The starting design was a nanobody directed at a Nudix hydrolase domain-containing protein from Ammoniphilus. Every structure and binding effect described here was computed, and none was measured in an experiment.

Target sequence: MAEKIVQENPDQHIYLTFSPDLFSERPDHVLVIPIYEGKLLFTCHSERGWELPGGKIEPGETASQATIRETWEETGATILAPKQIGEYRVESNEQVGFIKAIYLAKVVSIGPRPKGFETDDAALFGLDINTNQPQFSPYMKDIVFASIQKKLGTEIQLPT

Starting nanobody: QVQLVESGGGLVQPRGSLRLSCAASGFTSNIIFMSWYRQAPGKEREMVSTILIAGDRTNYSDSVKGRFTISRDNAKNTVYLHMNSLKPEDTAVYYCNARLVNGNPWGQGTQVTVSS

Modelled complex:
């Protein structure tokens, strides 16, 4: 599968791929798509609103390990068998952004959200959720989320 | 498989101290992070503290910050919970938990009782 370049506006380009052959060996961040009983598990960031879990990969941590950790920290969920399905970065004005690995994962249980971390809440949404509403994070309003949403609806076998 | 065994629980006076231990055995190199939880009678189980194996980053619930310290002895595959300034509210069964890529084992639990 070839790299897909998606332009959001004249000063910003998103480089997005769902092809494993193009995945970086050392991504900087993870974006997690946690699936529970056919629904998406979101976290409510205290400043940005509702979004998919994710964050920085810590030194000495693999992307898969970061995926498991970030999902638990932000939602209290236990996930199984995270699989990288995509990767993207955002560039503007000749600056290369952080590389974000996109992981799909089955939620096997949702426990109490651990306290002392950055997020305020967690909730389940349908795969077809309209994220252009004010309560959703700006990160859920770009072409990356729209592309993920399209993939989940047509091409990716959801974990059961 | 990873197996976890807690020890160190007991009866202690208020403002006293205890050290809990959680010894891990089996394929311990696959552990991502380890946690202490506690559950008092009639209450939901709650996270007390975590330690991320990569870099030994720690996190604490607000109820124990400044009183409890989580630490790890890599050579012994053991995680400790150092509990100071204990209160009757800390009375609970304390459980060790480990998170692996493909597993989430629990220990059997150890009782901590802080007398009033």
């Amino acid at each position: 599968m070839a790299e897909k370049i998606v332009q959001e506006n004249p000063d910003q380009h998103i480089y997005l791929t769902f092809s494993p052959d193009l995945f970086s060996e050392r991504p900087d961040h993870v974006l997690v798509i946690p699936i529970y009983e056919g629904k998406l598990l979101f976290t409510c960031h205290s400043e940005r609103g509702w979004e998919l879990p994710g964050g920085k990969i810590e030194p000495g941590e693999t992307a898969s390990q970061a995926t498991i950790r970030e999902t638990w920290e932000e939602t209290g969920a236990t996930i199984l068998a995270p699989k990288q399905i995509g990767e993207y970065r955002v560039e503007s004005n000749e600056q290369v952004g952080f590389i974000k690995a996109i992981y799909l994962a089955k939620v096997v249980s949702i426990g109490p959200r651990p306290k002392g971390f950055e997020t305020d809440d967690a909730a389940l949404f349908g795969l077809d959720i309209n994220t252009n509403q004010p309560q959703f994070s700006p990160y859920m309003k770009d072409i990356v989320f729209a592309s993920i949403q399209k993939k989940l609806g047509t091409e990716i076998q959801l974990p059961t | 498989q990873v197996q976890l065994v807690e020890s160190g629980g007991g009866l202690v006076q208020p403002r006293g101290s205890l050290r809990l231990s959680c010894a891990a055995s089996g394929f311990t190199s696959n552990i991502i992070f380890m946690s202490w939880y506690r559950q008092a009678p009639g209450k939901e189980r709650e996270m007390v503290s975590t330690i991320l194996i990569a870099g030994d980053r720690t996190n604490y619930s607000d109820s124990v910050k400044g009183r409890f310290t989580i630490s790890r002895d890599n050579a012994k595959n053991t995680v400790y919970l150092h509990m100071n300034s204990l209160k009757p509210e800390d009375t609970a069964v304390y459980y060790c938990n480990a998170r692996l890529v493909n597993g989430n084992p629990w220990g059997q639990g150890t009782q901590v009782t802080v007398s009033s």

Residues are numbered sequentially along each chain, not by an antibody scheme. The nanobody sat against a target helix and its neighboring loops. In CDR1, Ile32 lay on target Gln65 and Ile68, and Phe33 on target Arg69 and Trp72. Framework Met47 and CDR2 Thr50 also met that tryptophan. The rest of CDR2 reached the loops around target Glu58 and Phe117, while Arg99 and Val101 of CDR3 rested on target Ile68. Each variant was made from the baseline, the best design so far.

The first variant changed Arg57 to Gln in CDR2. The arginine formed salt bridges with target Glu58 and Glu73, close to the like charge of target Arg69. The predicted effect was negative, and no reliable pose emerged. Glutamine can hydrogen bond but is neutral, so it probably could not replace the attraction to the glutamates.

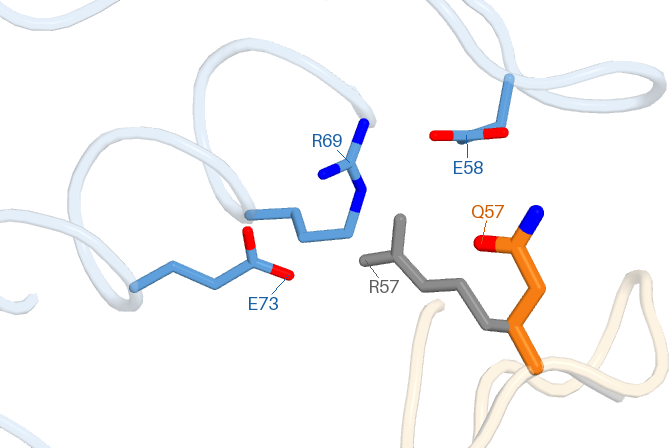
Arg57 to Gln, laid onto the earlier pose near target Glu58, Arg69 and Glu73, with the old side chain gray, the new one orange and target residues blue. In every panel, a dashed line is a polar contact in that particular model; only those that persist from model to model count as bonds in the text.

Next came Leu52 to Lys with Leu100 to Ile. Leu52 packed against target Glu58 and Arg69, while Leu100 only grazed target Ile68. The pair ranked far lower and could not be placed with confidence. A lysine beside target Arg69 may have been repelled, though either change could be responsible.

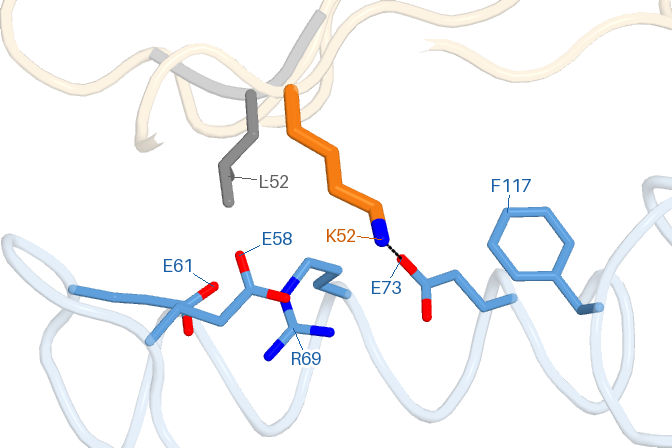
Leu52 to Lys, with target Glu58, Glu61, Arg69, Glu73 and Phe117.

Asn102 to Thr altered a CDR3 residue that brushed target Leu80 and Ala81. This variant was inferior by the score, with an uncertain pose. Such faint contacts do not explain the loss.

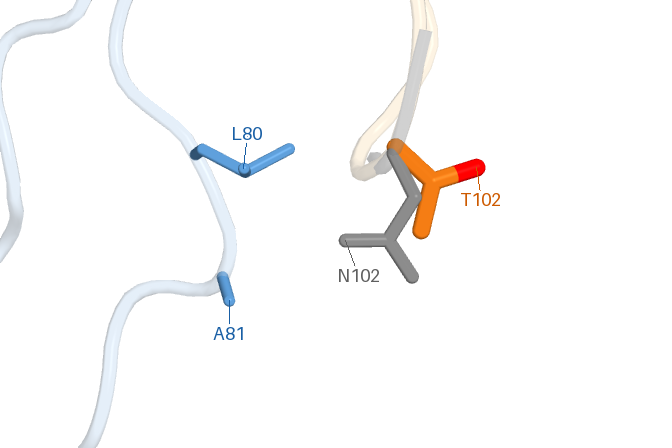
Asn102 to Thr, with target Leu80 and Ala81.

Phe33 to Gly removed the ring lying against target Arg69 and Trp72. Predicted affinity fell sharply, and the binding mode was unresolved. An aromatic face suits both arginine and tryptophan, and glycine presumably left a gap there.

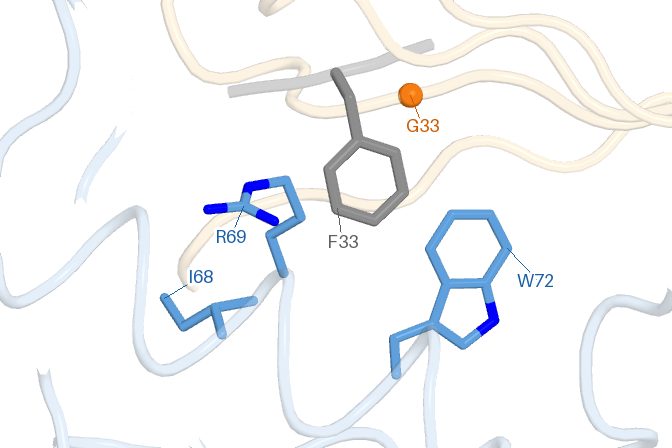
Phe33 to Gly, with target Ile68, Arg69 and Trp72.

Leu52 to Asn put an amide where leucine had leaned on target Glu58 and Arg69. It was predicted to be very damaging and gave no dependable pose. Although those neighbors are charged, their stems are hydrocarbon and likely prefer a nonpolar partner.

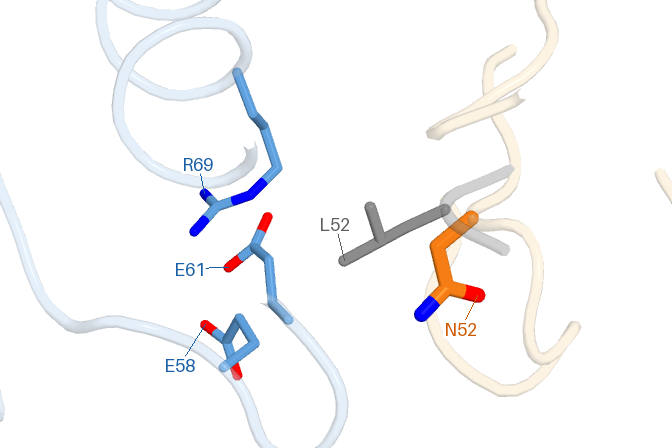
Leu52 to Asn, laid onto the earlier pose, with target Glu58, Glu61 and Arg69.

Another variant combined Ile32 to Leu with Val101 to Ser. Both original residues touched target Ile68, and Ile32 also met target Gln65. The pair was predicted to be tolerated, ranking about level, and was not kept. Leu32 held the same contacts, plausibly because its size and greasiness match isoleucine's, while Ser101 only skimmed target Ile68 and Leu80.

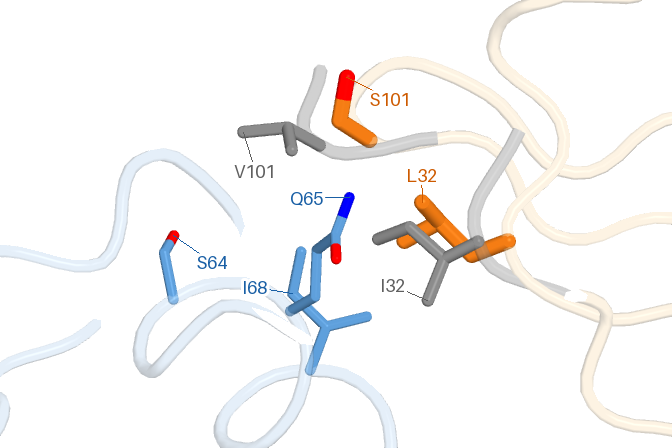
Ile32 to Leu and Val101 to Ser, with target Ser64, Gln65 and Ile68.

Arg57 to Tyr exchanged the partner of target Glu58 and Glu73 for an aromatic ring. The variant ranked much lower, without a convincing pose. Tyrosine cannot form salt bridges, and its rigid bulk may also have fitted poorly.

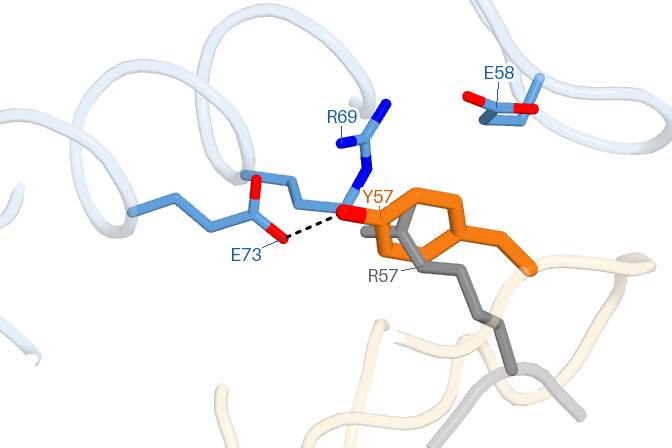
Arg57 to Tyr, with target Glu58, Arg69 and Glu73.

Arg57 to Asp reversed the charge facing the same glutamates. The predicted effect was strongly negative, and the placement was again doubtful. Repulsion from those acids probably outweighed any attraction to target Arg69.

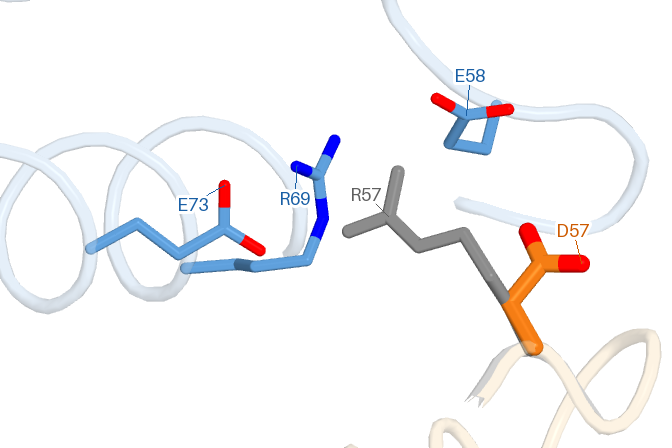
Arg57 to Asp, laid onto the earlier pose, with target Glu58, Arg69 and Glu73.

Val101 to Thr swapped a methyl for a hydroxyl in a side chain resting on target Ile68. It was predicted to be advantageous and became the baseline. Thr101 touched that isoleucine only lightly, while the nanobody's Leu52 gained contact with target Glu61. Threonine keeps valine's branched shape and may suit a partly exposed edge, but the contacts offer no clear explanation.

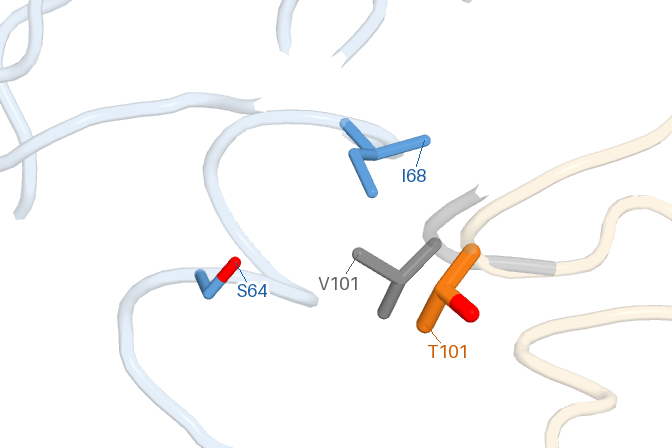
Val101 to Thr, with target Ser64 and Ile68.

Leu52 to Val was then paired with Gly103 to Ala. Leu52 now lay against target Glu58, Glu61 and Arg69, whereas Gly103 had no lasting target contact. Predicted affinity rose, and both changes were carried forward. Val52 packed on target Arg69 alone, and Ala103 stayed clear of the target. A compact nonpolar residue may fit better at 52, or alanine may steady CDR3, but their contributions were not separated.

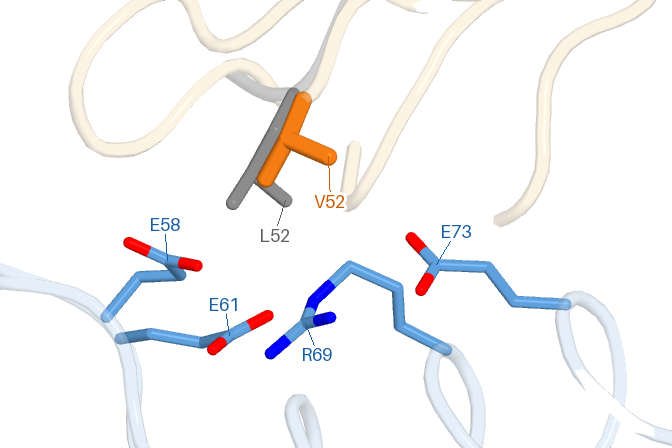
Leu52 to Val, with target Glu58, Glu61, Arg69 and Glu73.

Asn102 to Gly removed a side chain at the fringe of target Leu80. This ranked lower, and Gly102 made no consistent contact. Since threonine had also been inferior, asparagine may help shape the loop.

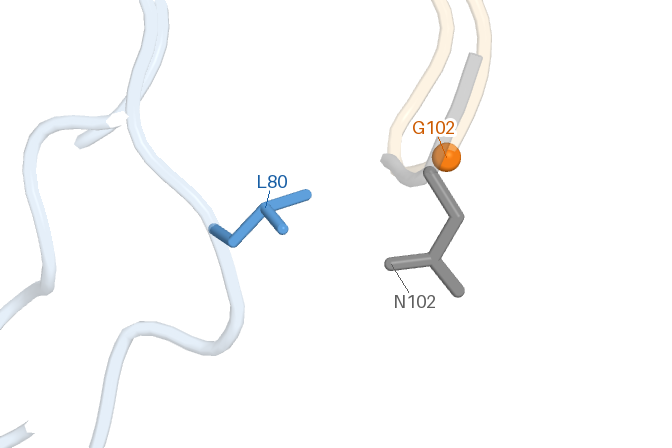
Asn102 to Gly, with target Leu80.

Phe33 to Leu offered target Arg69 and Trp72 an aliphatic group in place of the ring. The result was far inferior by the score, with no trustworthy pose. Hydrophobicity alone apparently could not substitute for a broad, flat surface.

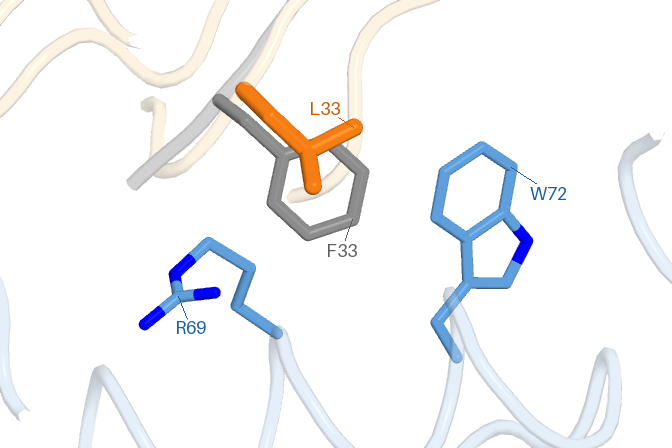
Phe33 to Leu, with target Arg69 and Trp72.

Asn59 to Arg changed the CDR2 residue nestled against target Phe117. Predicted affinity dropped steeply, and the complex did not settle into a clear arrangement. The long, charged side chain may have crowded that target loop.

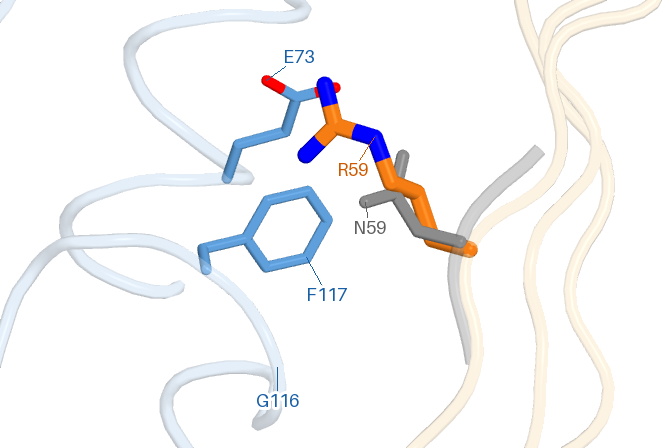
Asn59 to Arg, with target Glu73, Gly116 and Phe117.

Ile32 to Val trimmed a carbon from the side chain covering target Gln65 and Ile68. It was predicted to be severely damaging and left the pose in doubt. Given that leucine had preserved these contacts, valine was probably too short to fill the space.

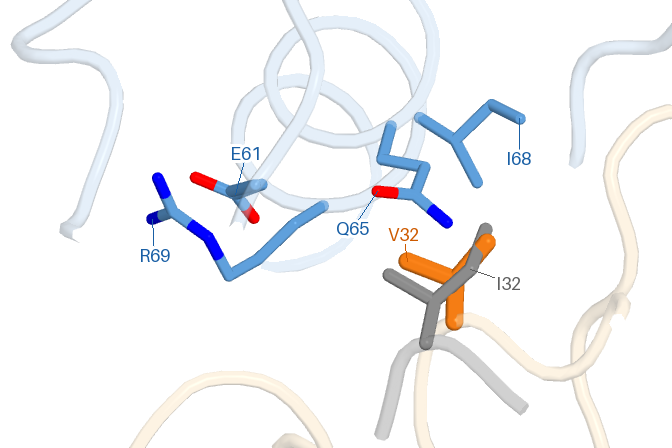
Ile32 to Val, with target Glu61, Gln65, Ile68 and Arg69.

Gly55 to Ser added a side chain where CDR2 just reached target Pro59. The predicted effect was positive, and the change joined the baseline. Ser55 packed against target Glu58 and hydrogen bonded to it. A small hydroxyl suits an acidic neighbor, and this new bond likely explains the gain.

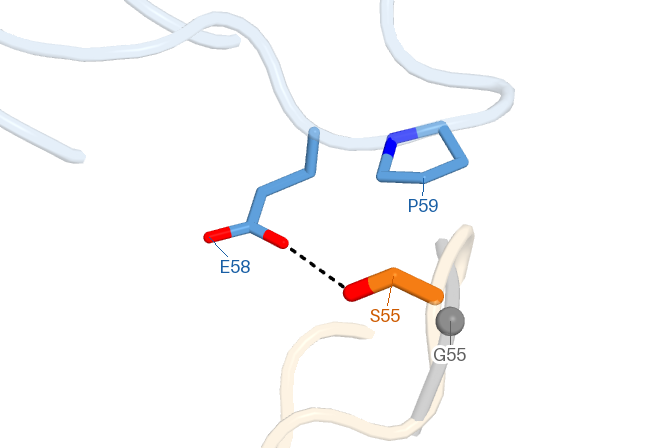
Gly55 to Ser, with target Glu58 and Pro59.

Phe33 to Ile placed a branched side chain at the contact with target Arg69 and Trp72. It ranked far lower. Ile33 still touched both, but the interface shifted. The nanobody's Met47 lost target Trp72, while its Arg99 moved onto that residue and traded a hydrogen bond to the backbone of target Ile79 for one to target Thr78. Its Asn59 also bonded to the backbone of target Lys115. These new contacts apparently did not make up for the ring.

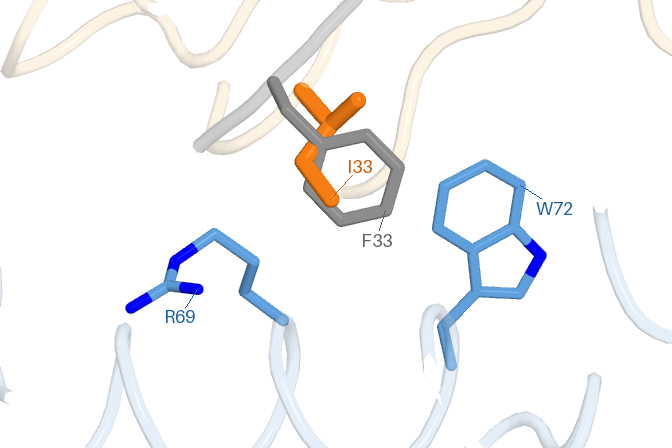
Phe33 to Ile, with target Arg69 and Trp72.

Arg99 to Leu came together with Asn104 to Arg. Arg99 packed on target Ile68 and hydrogen bonded to the backbone of target Ile79, while Asn104 scarcely met target Thr78. The predicted effect was heavily negative, and no firm pose was found. Leucine's side chain cannot donate a hydrogen bond, a plausible cause, although Arg104 may share the blame.

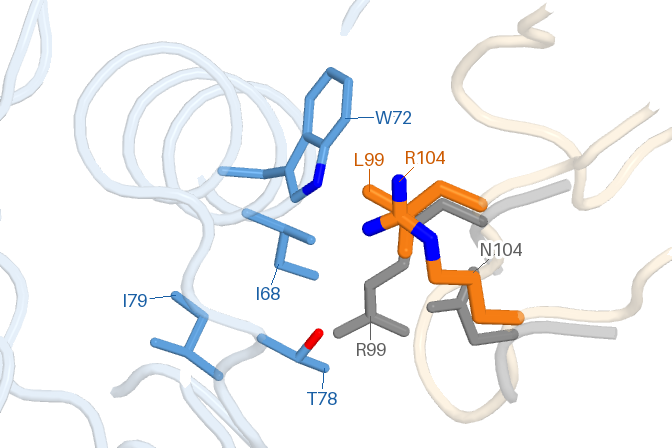
Arg99 to Leu and Asn104 to Arg, with target Ile68, Trp72, Thr78 and Ile79.

Arg57 to Lys altered the residue that now packed on target Glu58 besides pairing with it and target Glu73. The change was predicted to be tolerated, with little difference in rank, so arginine stayed. Lys57 kept its packing and salt bridge with target Glu58. It lost the bridge to target Glu73 but also avoided target Arg69, effects that may have cancelled. Positive charge seems to be what this position needs.

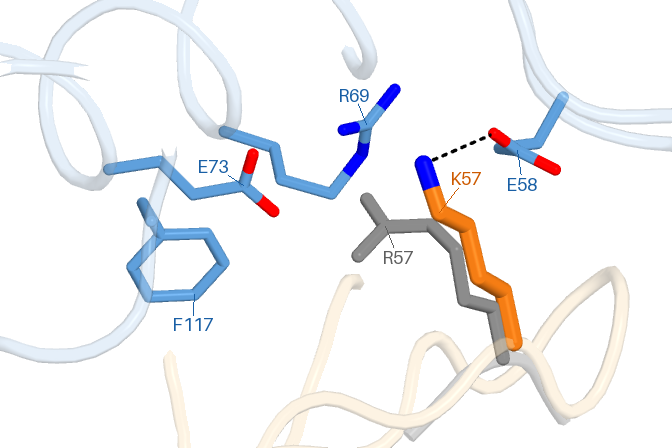
Arg57 to Lys, with target Glu58, Arg69, Glu73 and Phe117.

The best design overall carried Leu52 to Val, Gly55 to Ser, Val101 to Thr and Gly103 to Ala, and it ranked far higher than the start. In its confidently modelled interface, Val52 packed on target Glu58 as well as Arg69, Thr101 rested on target Ile68, and Thr50 lay against target Phe117.

Final nanobody: QVQLVESGGGLVQPRGSLRLSCAASGFTSNIIFMSWYRQAPGKEREMVSTIVIASDRTNYSDSVKGRFTISRDNAKNTVYLHMNSLKPEDTAVYYCNARLTNANPWGQGTQVTVSS

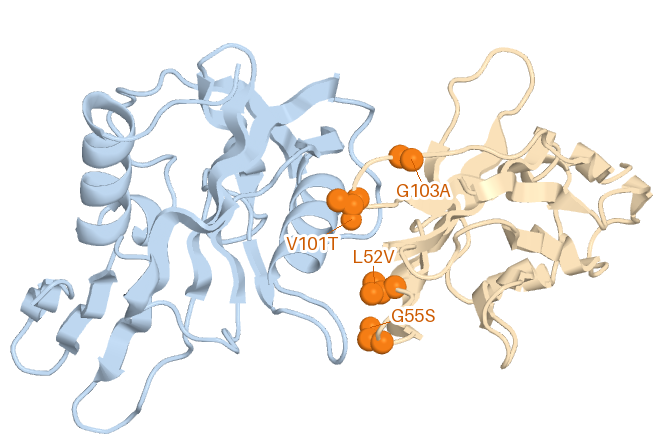
The whole final complex, with the target pale blue, the nanobody pale orange and the side chains that differ from the start as orange spheres.

For this target, the predictions favor covering the helix with an aromatic ring at binder position 33, against target Arg69 and Trp72, and an isoleucine-sized hydrophobic residue at 32, against target Gln65 and Ile68. Around target Glu58, they favor arginine or lysine at binder position 57, serine at 55, and a nonpolar residue such as valine at 52. In CDR3, they favor threonine at 101, asparagine at 102 and, on less direct evidence, arginine at 99 to reach the target backbone. They weigh against losing the ring at 33, shortening 32, making 52 polar, removing or reversing the charge at 57, and placing arginine at 59.